Reshaping a nanobody against T cell receptor alpha variable 9-2

The target, human T cell receptor alpha variable 9-2: DSVTQMEGPVTLSEEAFLTINCTYTATGYPSLFWYVQYPGEGLQLLLKATKADDKGSNKGFEATYRKETTSFHLEKGSVQVSDSAVYFCALS

The starting binder, a nanobody (VHH): DVQLQESGGGLVQAGGSLRLSCAASGSISSMNLLGWWRQAPGKEREFVARIFPGGSAYLADSVKGRFTISIDSAENTLALQMNRLKPEDTAVYYCFAASDSVYWGQGTQVTVSS

The predicted pose of the binder on its target:
């Protein structure tokens, strides 16, 4: 099983809509995760979803477990400069 | 709870190589994400590399082509092979492992002399 994430560090301007793409390949029913590392901090769990069609949410971020497109794109509608960070998608 | 311990750091001449190892008290193959961070004197922690168990690796631009990240499931260790080392690579290197929680190691010092 694997995930494909399209980008590394993300620098943001305020009030932009943010989408970070993640797609996956799995033969089973993985749980899907987003982790974040802000400048000067350690990695932390941002959100997760455990089954198809579930939505994870935290700190204004959302991601929906889409089995049809095998995706878990991270979205936020009102970003802050403080959201500039490295984001990592993962499955289990 | 997973405990991580780095080893393999030391002093090395520029252009040289080191291999860092990170031992885990729990199964690293059950983690979602593993990787390495580093912190140079007076600087903030910097991402180095991450790897998914059974999956692909991703490395920071500053180390691409020089560093390789790998997992040894039999030894339950995460490794970072560092080649063509530069003085700028001088830092304390920390391994991490993530699942529902994130675990950090204690760090190992790498010093690259010019």
């Amino acid at each position: 099983d694997s995930v494909t994430q399209m980008e590394g560090p993300v620098t943001l301007s305020e009030e932009a809509f943010l989408t970070i793409n993640c797609t996956y390949t799995a033969t089973g029913y993985p749980s899907l995760f987003w982790y974040v590392q802000y400048p000067g901090e350690g990695l932390q769990l941002l959100l997760k979803a455990t089954k198809a069609d579930d939505k994870g949410s935290n700190k204004g971020f959302e991601a929906t477990y889409r089995k049809e497109t095998t995706s878990f794109h991270l979205e936020k509608g009102s970003v802050q400069v403080s959201d500039s960070a490295v984001y990592f998608c993962a499955l289990s | 709870d997973v405990q991580l311990q780095e080893s393999g750091g030391g002093l090395v001449q520029a252009g040289g190589s080191l291999r860092l190892s990170c031992a885990a008290s729990g199964s690293i193959s059950s983690m979602n994400l593993l990787g390495w961070w580093r912190q140079a004197p007076g600087k903030e922690r910097e991402f180095v590399a991450r790897i998914f168990p059974g999956g692909s690796a991703y490395l920071a631009d500053s180390v691409k082509g020089r560093f390789t990240i790998s997992i040894d499931s039999a030894e339950n260790t995460l490794a970072l092979q560092m080649n063509r080392l530069k003085p700028e690579d001088t830092a304390v290197y920390y391994c991490f492992a993530a699942s529902d929680s994130v675990y950090w190691g204690q760090g190992t010092q790498v010093t690259v002399s010019s």

The site is a face of target strands bearing Val3, Phe33, Tyr35, Phe88, Ala90 and Lys48, flanked by loops that include Asp1, Glu7 and Leu43. Numbering runs sequentially along each chain, without an antibody scheme. Every structure here, and every gain, loss or tie, is computed rather than measured. Each trial mutates the baseline, the best binder so far.

1. What do Asn32→Ile and Asp100→Asn do? Asn32, in CDR1, rests on target Phe33 and Ser92 and hydrogen-bonds to Tyr35; Asp100, in CDR3, forms a salt bridge with target Lys48. The pair is predicted to diminish binding, and no reliable pose emerges. Losing the charge opposite Lys48 is one plausible cause.

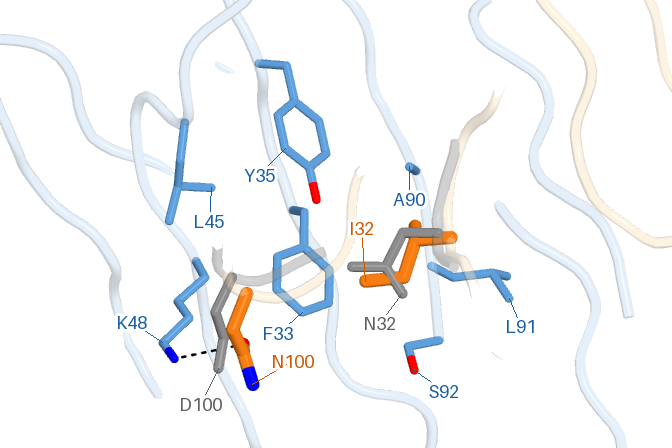
Asn32→Ile and Asp100→Asn near target Phe33, Tyr35 and Lys48, with old side chains gray, new ones orange and target residues blue. Here and below, any dashes link polar atoms that lie close in one sampled model; only those that persist from model to model count as bonds in the text.

2. How do Leu33→Tyr, Arg50→Leu and Ser99→Gly fare? Leu33 (CDR1) and Arg50 (CDR2) lie against target Phe88, while the Ser99 backbone (CDR3) hydrogen-bonds to target Tyr35. Together they are expected to hurt. The binder's placement becomes uncertain, and no single mutation can be blamed.

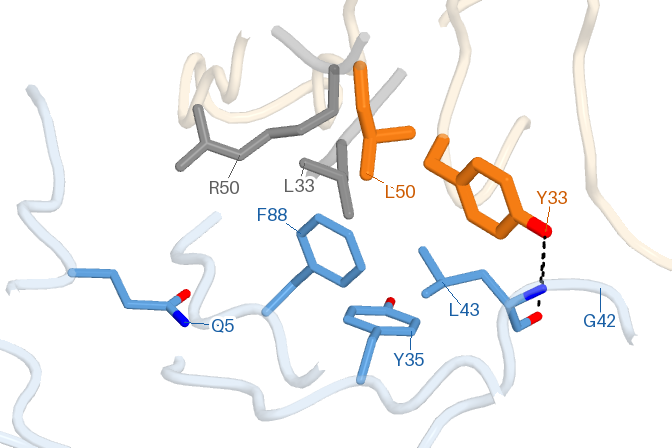
Leu33→Tyr and Arg50→Leu beside target Tyr35 and Phe88.

3. What about Asn32→Leu alone? Asn32 meets target Phe33, Tyr35 and Ser92. This swap is predicted to diminish binding, leaving no dependable pose. Leucine is similar in size but differently shaped, and may fit this spot poorly.

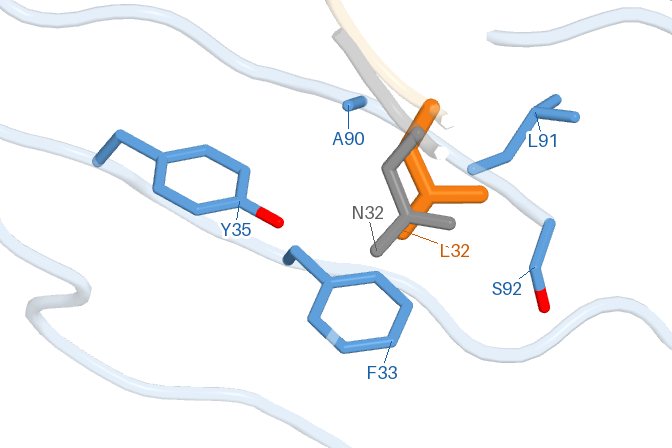
Asn32→Leu near target Phe33, Tyr35 and Ser92.

4. What follows from Arg50→Lys, Gly54→Arg and Ser99→Gly? Arg50 contacts target Phe88, Gly54 in CDR2 grazes target Asp1, and Ser99 bonds through its backbone to target Tyr35. The set is expected to hurt, and the complex is unresolved. Removing one glycine and adding another could disturb both loops.

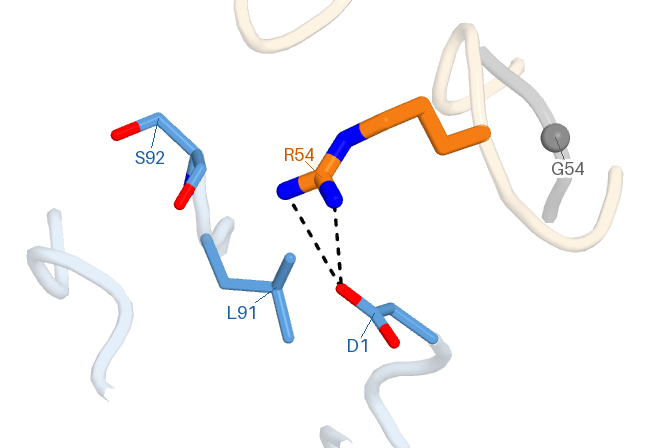
Gly54→Arg near target Asp1, Leu91 and Ser92.

5. Where do Phe52→Ile and Ser101→Arg lead? Phe52, in CDR2, covers target Val3, Cys89 and Ala90; Ser101, in CDR3, has no lasting contact. They are predicted to diminish binding, with no trustworthy pose. An arginine beside Asp100 might weaken its attraction to target Lys48, though this is untested.

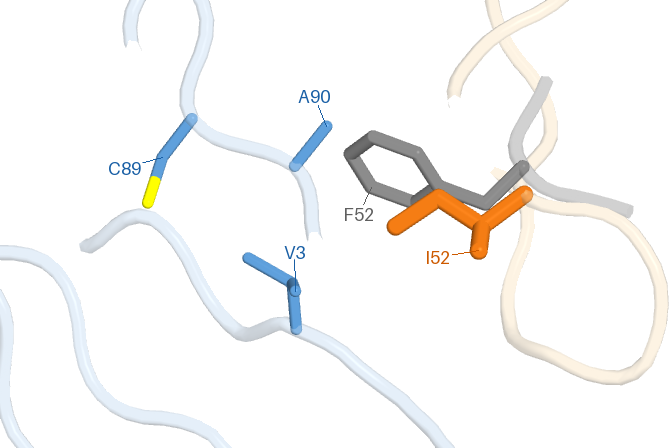
Phe52→Ile against target Val3, Cys89 and Ala90.

6. What happens with Asn32→Pro, Phe52→Ile and Gly55→Ala? Asn32 touches target Phe33, Tyr35 and Ser92, Phe52 sits on target Val3, Cys89 and Ala90, and Gly55 (CDR2) has no steady partner. The trio is predicted to boost binding and becomes the baseline. Pro32 keeps target Phe33 and Ser92 but loses the hydrogen bond, Ile52 meets target Val3, Ala90 and Leu91, and Ala55 reaches target Asp1 and Ser2. Binder Ser56 gains a hydrogen bond to the target Val3 backbone. Proline may stiffen CDR1 while isoleucine suits the nonpolar strands, but the credit is shared.

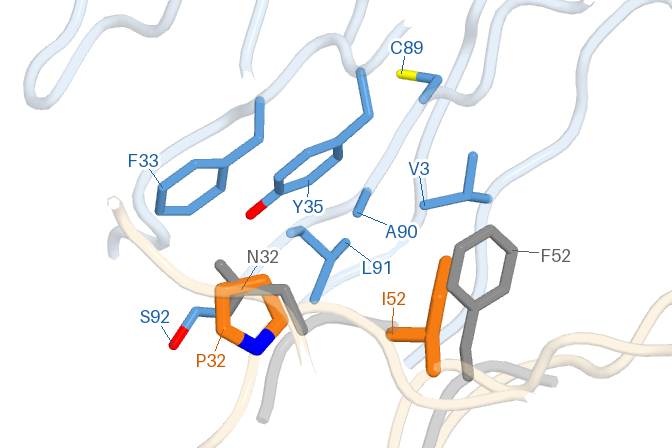
Asn32→Pro and Phe52→Ile among target Val3, Phe33, Ala90 and Ser92.

7. How does the binder take Ile52→Ser, Ala55→Ser and Val102→Leu? Ile52 lies on target Val3, Ala90 and Leu91, Ala55 on target Asp1 and Ser2, and Val102 (CDR3) brushes target Leu43, Gln44 and Leu45. The combination is expected to hurt, and no clear pose forms. Small, polar Ser52 probably covers its hydrophobic patch poorly.

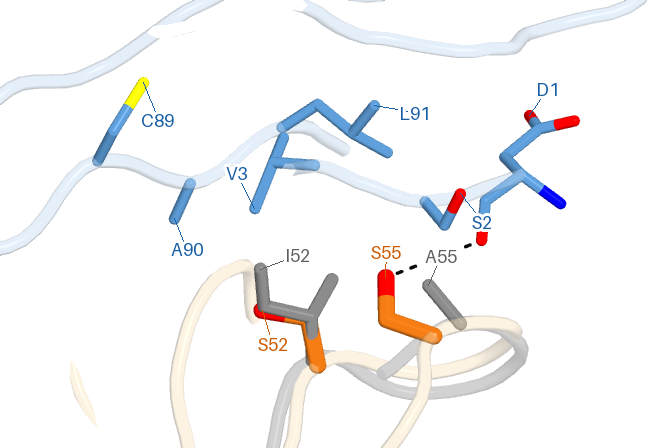
Ala55→Ser and Ile52→Ser near target Asp1, Ser2, Val3 and Ala90.

8. What comes of Ala55→Met and Val102→Thr? Ala55 adjoins target Asp1 and Ser2, and Val102 skims target Leu43 to Leu45. These are predicted to diminish binding sharply, without a reliable pose. Methionine may crowd the start of the target chain, or threonine may be too polar beside the leucines.

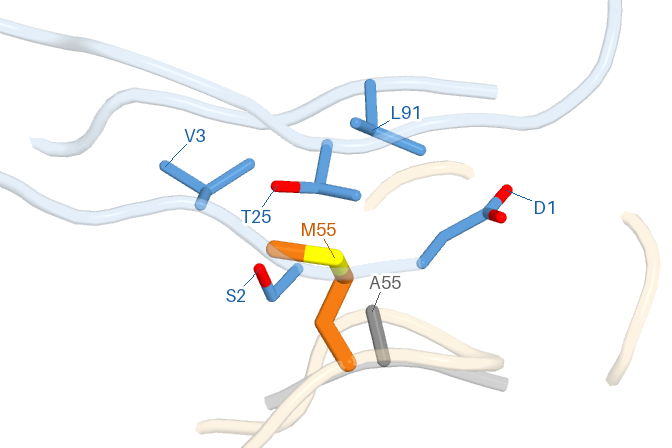
Ala55→Met, overlaid on the baseline's pose, near target Asp1, Ser2 and Val3.

9. What is the effect of Pro32→Phe, Arg50→Lys and Ile52→Leu? Pro32 contacts target Phe33 and Ser92, Arg50 target Phe88, and Ile52 target Val3, Ala90 and Leu91. They are expected to hurt badly, and the docking is uncertain. The least conservative mutation, a bulky ring replacing proline, is a natural suspect.

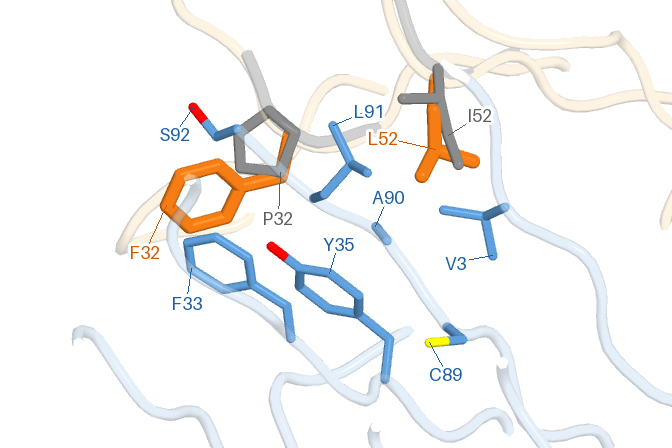
Pro32→Phe and Ile52→Leu, overlaid on the baseline's pose, near target Val3, Phe33 and Ala90.

10. What do Pro32→Leu and Ala98→Ser bring? Pro32 rests on target Phe33 and Ser92, and Ala98, in CDR3, on target Tyr35. The two are predicted to diminish binding greatly, with no settled pose. This echoes Leu32 in trial 3, although serine's polarity may contribute.

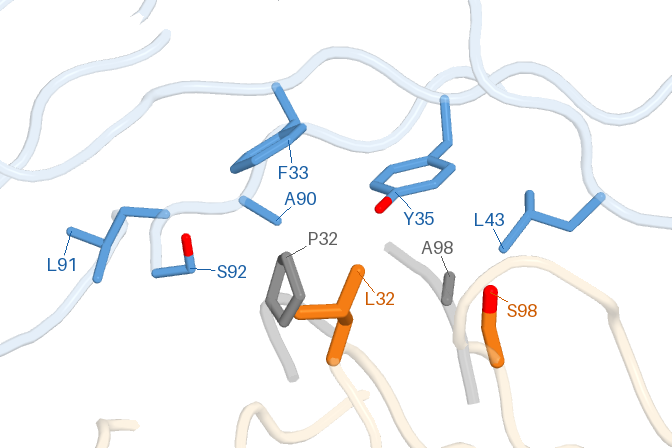
Pro32→Leu and Ala98→Ser near target Phe33, Tyr35 and Ser92.

11. How about Ala55→Lys, Ala98→Ser and Asp100→Tyr? Ala55 touches target Asp1 and Ser2, Ala98 touches target Tyr35, and Asp100 pairs with target Lys48. The set is expected to hurt considerably and yields no credible pose. Tyrosine cannot form the salt bridge, but either alanine replacement could also matter.

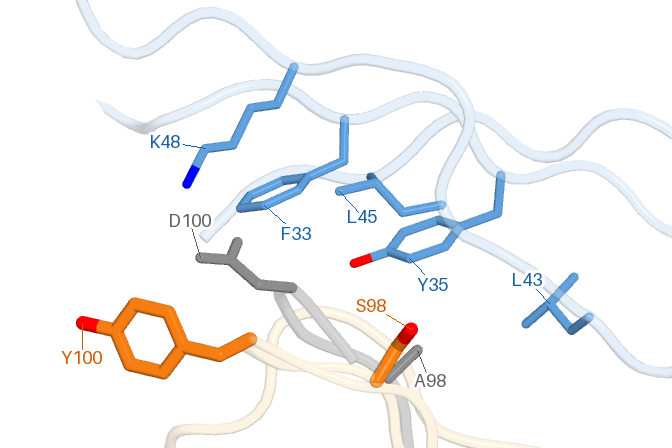
Asp100→Tyr and Ala98→Ser, overlaid on the baseline's pose, near target Tyr35 and Lys48.

12. What does Phe96→Leu do by itself? Phe96, at the base of CDR3, leans on target Leu43. The mutation is predicted to boost binding and joins the baseline. Leu96 keeps that contact, and the binder's framework Trp37 gains one with target Phe88. A smaller hydrophobic side chain may let the surfaces settle closer.

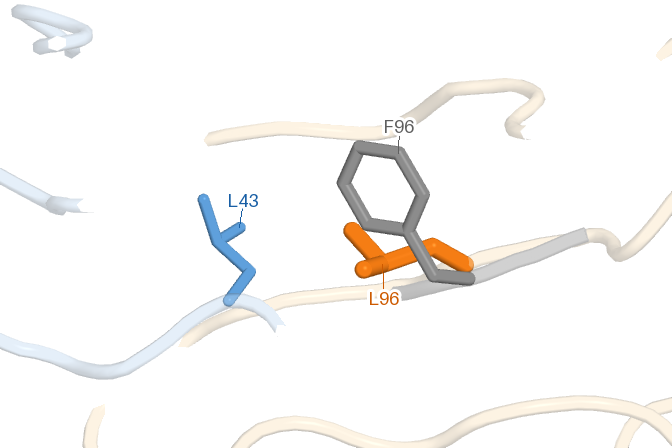
Phe96→Leu against target Leu43.

13. What results from Leu33→Val and Ser99→Met? Leu33 now spans target Tyr35, Phe88 and Ala90, and the Ser99 backbone bonds to target Tyr35. The pair is expected to hurt substantially, leaving the pose undefined. Valine may be too short to span these residues, or methionine may displace CDR3.

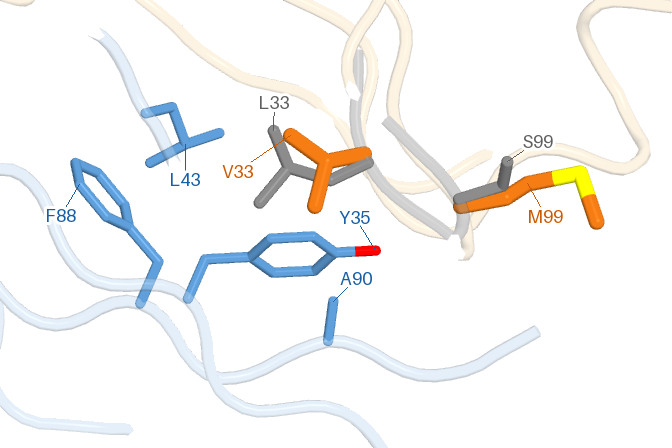
Leu33→Val and Ser99→Met near target Tyr35, Phe88 and Ala90.

14. How do Pro32→Ile and Tyr58→Ile compare with the baseline? Pro32 meets target Phe33 and Ser92; Tyr58, in CDR2, lies on target Glu7 and hydrogen-bonds to the Gly8 backbone. They are predicted to diminish binding markedly. Ile32 keeps its contacts and adds target Tyr35, while Ile58 retains target Glu7 but loses the hydrogen bond. That loss, or a looser CDR1, may outweigh the extra packing.

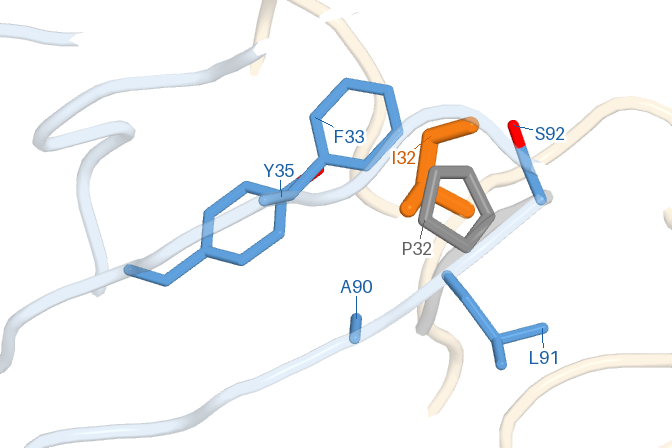
Pro32→Ile near target Phe33, Tyr35 and Ser92.

15. What happens with Arg50→Leu, Ile52→Tyr and Val102→Met? Arg50 sits on target Phe88 and hydrogen-bonds to the Cys89 backbone, Ile52 covers target Val3, Ala90 and Leu91, and Val102 touches target Tyr35 and Leu43. This trio is expected to hurt. Leu50 keeps only target Phe88; Tyr52 hydrogen-bonds to target Gln5 and the Cys89 backbone but leaves Val3 and Leu91; Met102 adds target Gln44 and Leu45. Binder Tyr58 loses target Glu7. The new contacts apparently fail to repay those lost.

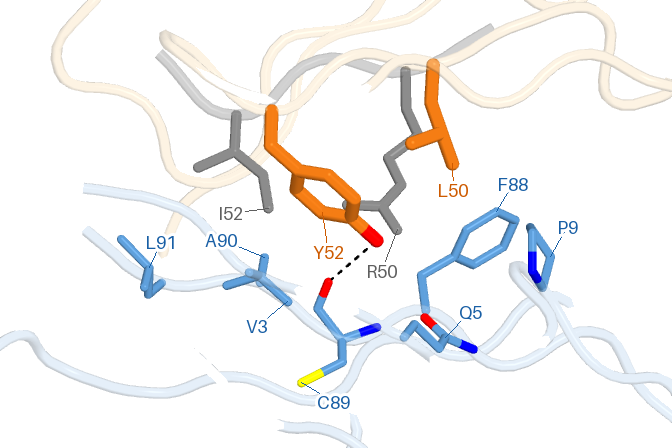
Ile52→Tyr and Arg50→Leu near target Val3, Gln5, Phe88 and Cys89.

16. Where do Arg50→Met and Ala98→Val leave things? Arg50 engages target Phe88 and the Cys89 backbone, and Ala98 abuts target Tyr35. They are predicted to diminish binding steeply, with no dependable pose. Methionine lacks arginine's charge and hydrogen-bond donors, and valine may crowd the tyrosine.

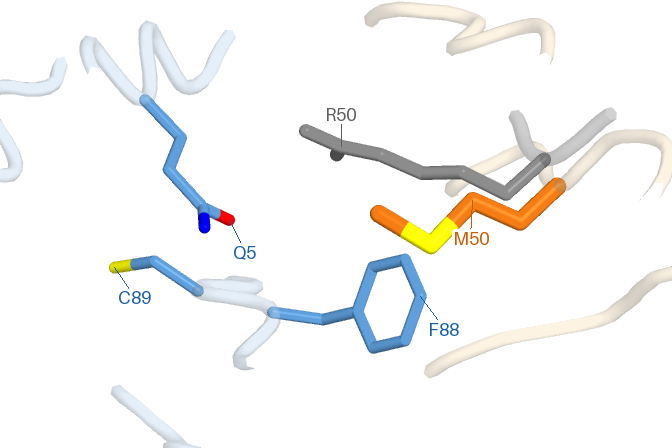
Arg50→Met near target Gln5, Phe88 and Cys89.

17. What about Ala98→Trp on its own? The Ala98 methyl rests against target Tyr35. The swap is expected to hurt severely, and the binder finds no clear placement. Space here is probably tight, consistent with serine and valine also appearing only in losing variants.

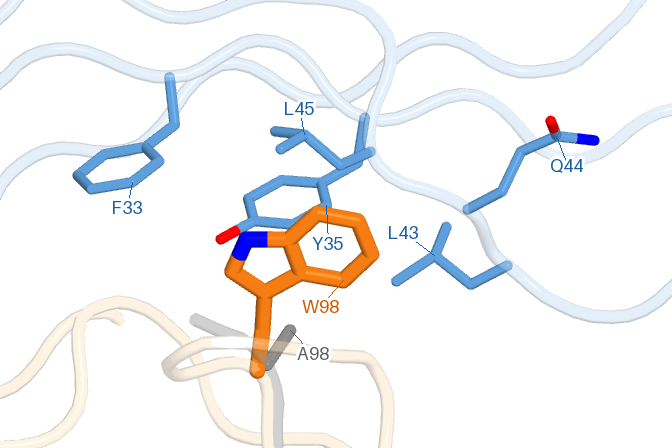
Ala98→Trp, overlaid on the baseline's pose, near target Phe33, Tyr35 and Leu43.

18. What do Ser30→Ile, Arg50→Lys and Ser56→Thr change? Ser30, in CDR1, grazes target Ser92, Arg50 holds target Phe88 and Cys89, and Ser56, in CDR2, hydrogen-bonds to the target Val3 backbone. Predicted binding is about level, so the baseline stays. Ile30 still only grazes its partner. Lys50 keeps target Phe88 and trades the Cys89 bond for a hydrogen bond to Gln5 and a salt bridge with Glu7. Thr56 bonds backbone to backbone with target Asp1, and binder Tyr58 shifts from target Glu7 to Val3. These exchanges seem to cancel, so lysine alone need not explain trials 4 and 9.

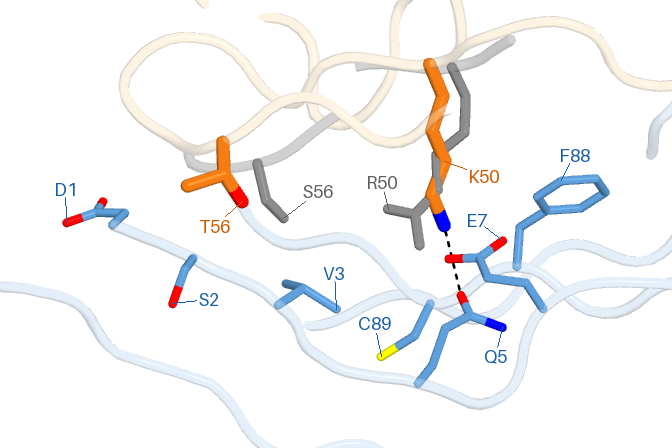
Arg50→Lys and Ser56→Thr near target Asp1, Val3, Gln5, Glu7 and Phe88.

19. How do Pro53→Gly and Ser101→Asp fare? Neither Pro53, in CDR2, nor Ser101 has a steady target contact. The pair is predicted to boost binding greatly and becomes the baseline. Gly53 only brushes target Asp1 and Leu91, and Asp101 has no steady partner, so their own contacts do not explain the gain. Binder Ser56 now touches target Ser2 and bonds to the Asp1 backbone, while binder Tyr58 leaves target Glu7 and bonds to the Val3 backbone. Glycine may free CDR2 to settle, and aspartate may complement target Lys48 at a distance; neither is tested alone.

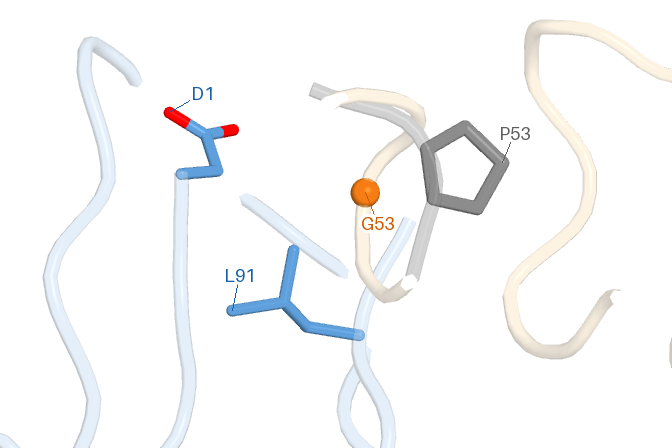
Pro53→Gly near target Asp1 and Leu91.

The best design overall carries Asn32→Pro, Phe52→Ile, Pro53→Gly, Gly55→Ala, Phe96→Leu and Ser101→Asp. It is predicted to bind far better than the start, with a confidently modelled interface.

Its sequence: DVQLQESGGGLVQAGGSLRLSCAASGSISSMPLLGWWRQAPGKEREFVARIIGGASAYLADSVKGRFTISIDSAENTLALQMNRLKPEDTAVYYCLAASDDVYWGQGTQVTVSS

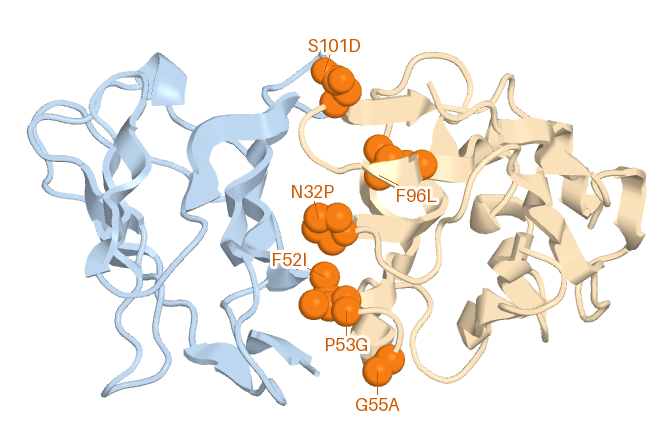
The whole final complex, target pale blue and binder pale orange, with side chains that differ from the start as orange spheres.

The predictions favor close-fitting hydrophobic side chains across the target's strands: Pro32 on target Phe33, Leu33 and little Ala98 on target Tyr35, and Ile52 on target Val3, Ala90 and Leu91. Binder Leu96, Val102 and Trp104 gather on target Leu43, and framework Trp37 and Phe47 cover target Phe88.

Around this core they favor matched polar groups. Position 50 suits a long, positive side chain, with Arg50 reaching target Gln5, Glu7, Phe88 and the Cys89 backbone. Acidic Asp100 faces target Lys48, the Ser99 backbone bonds to target Tyr35, and Ser56 and Tyr58 bond to the backbone at the start of the target chain. Gly53, Ala55 and Asp101 are favored as parts of combinations.

The clearest predicted liabilities are leucine at binder position 32 and tryptophan at 98. On evidence from combined mutations only, the predictions also argue against other large hydrophobic residues at 32, long side chains at 55, and removing the charge at 50 or 100.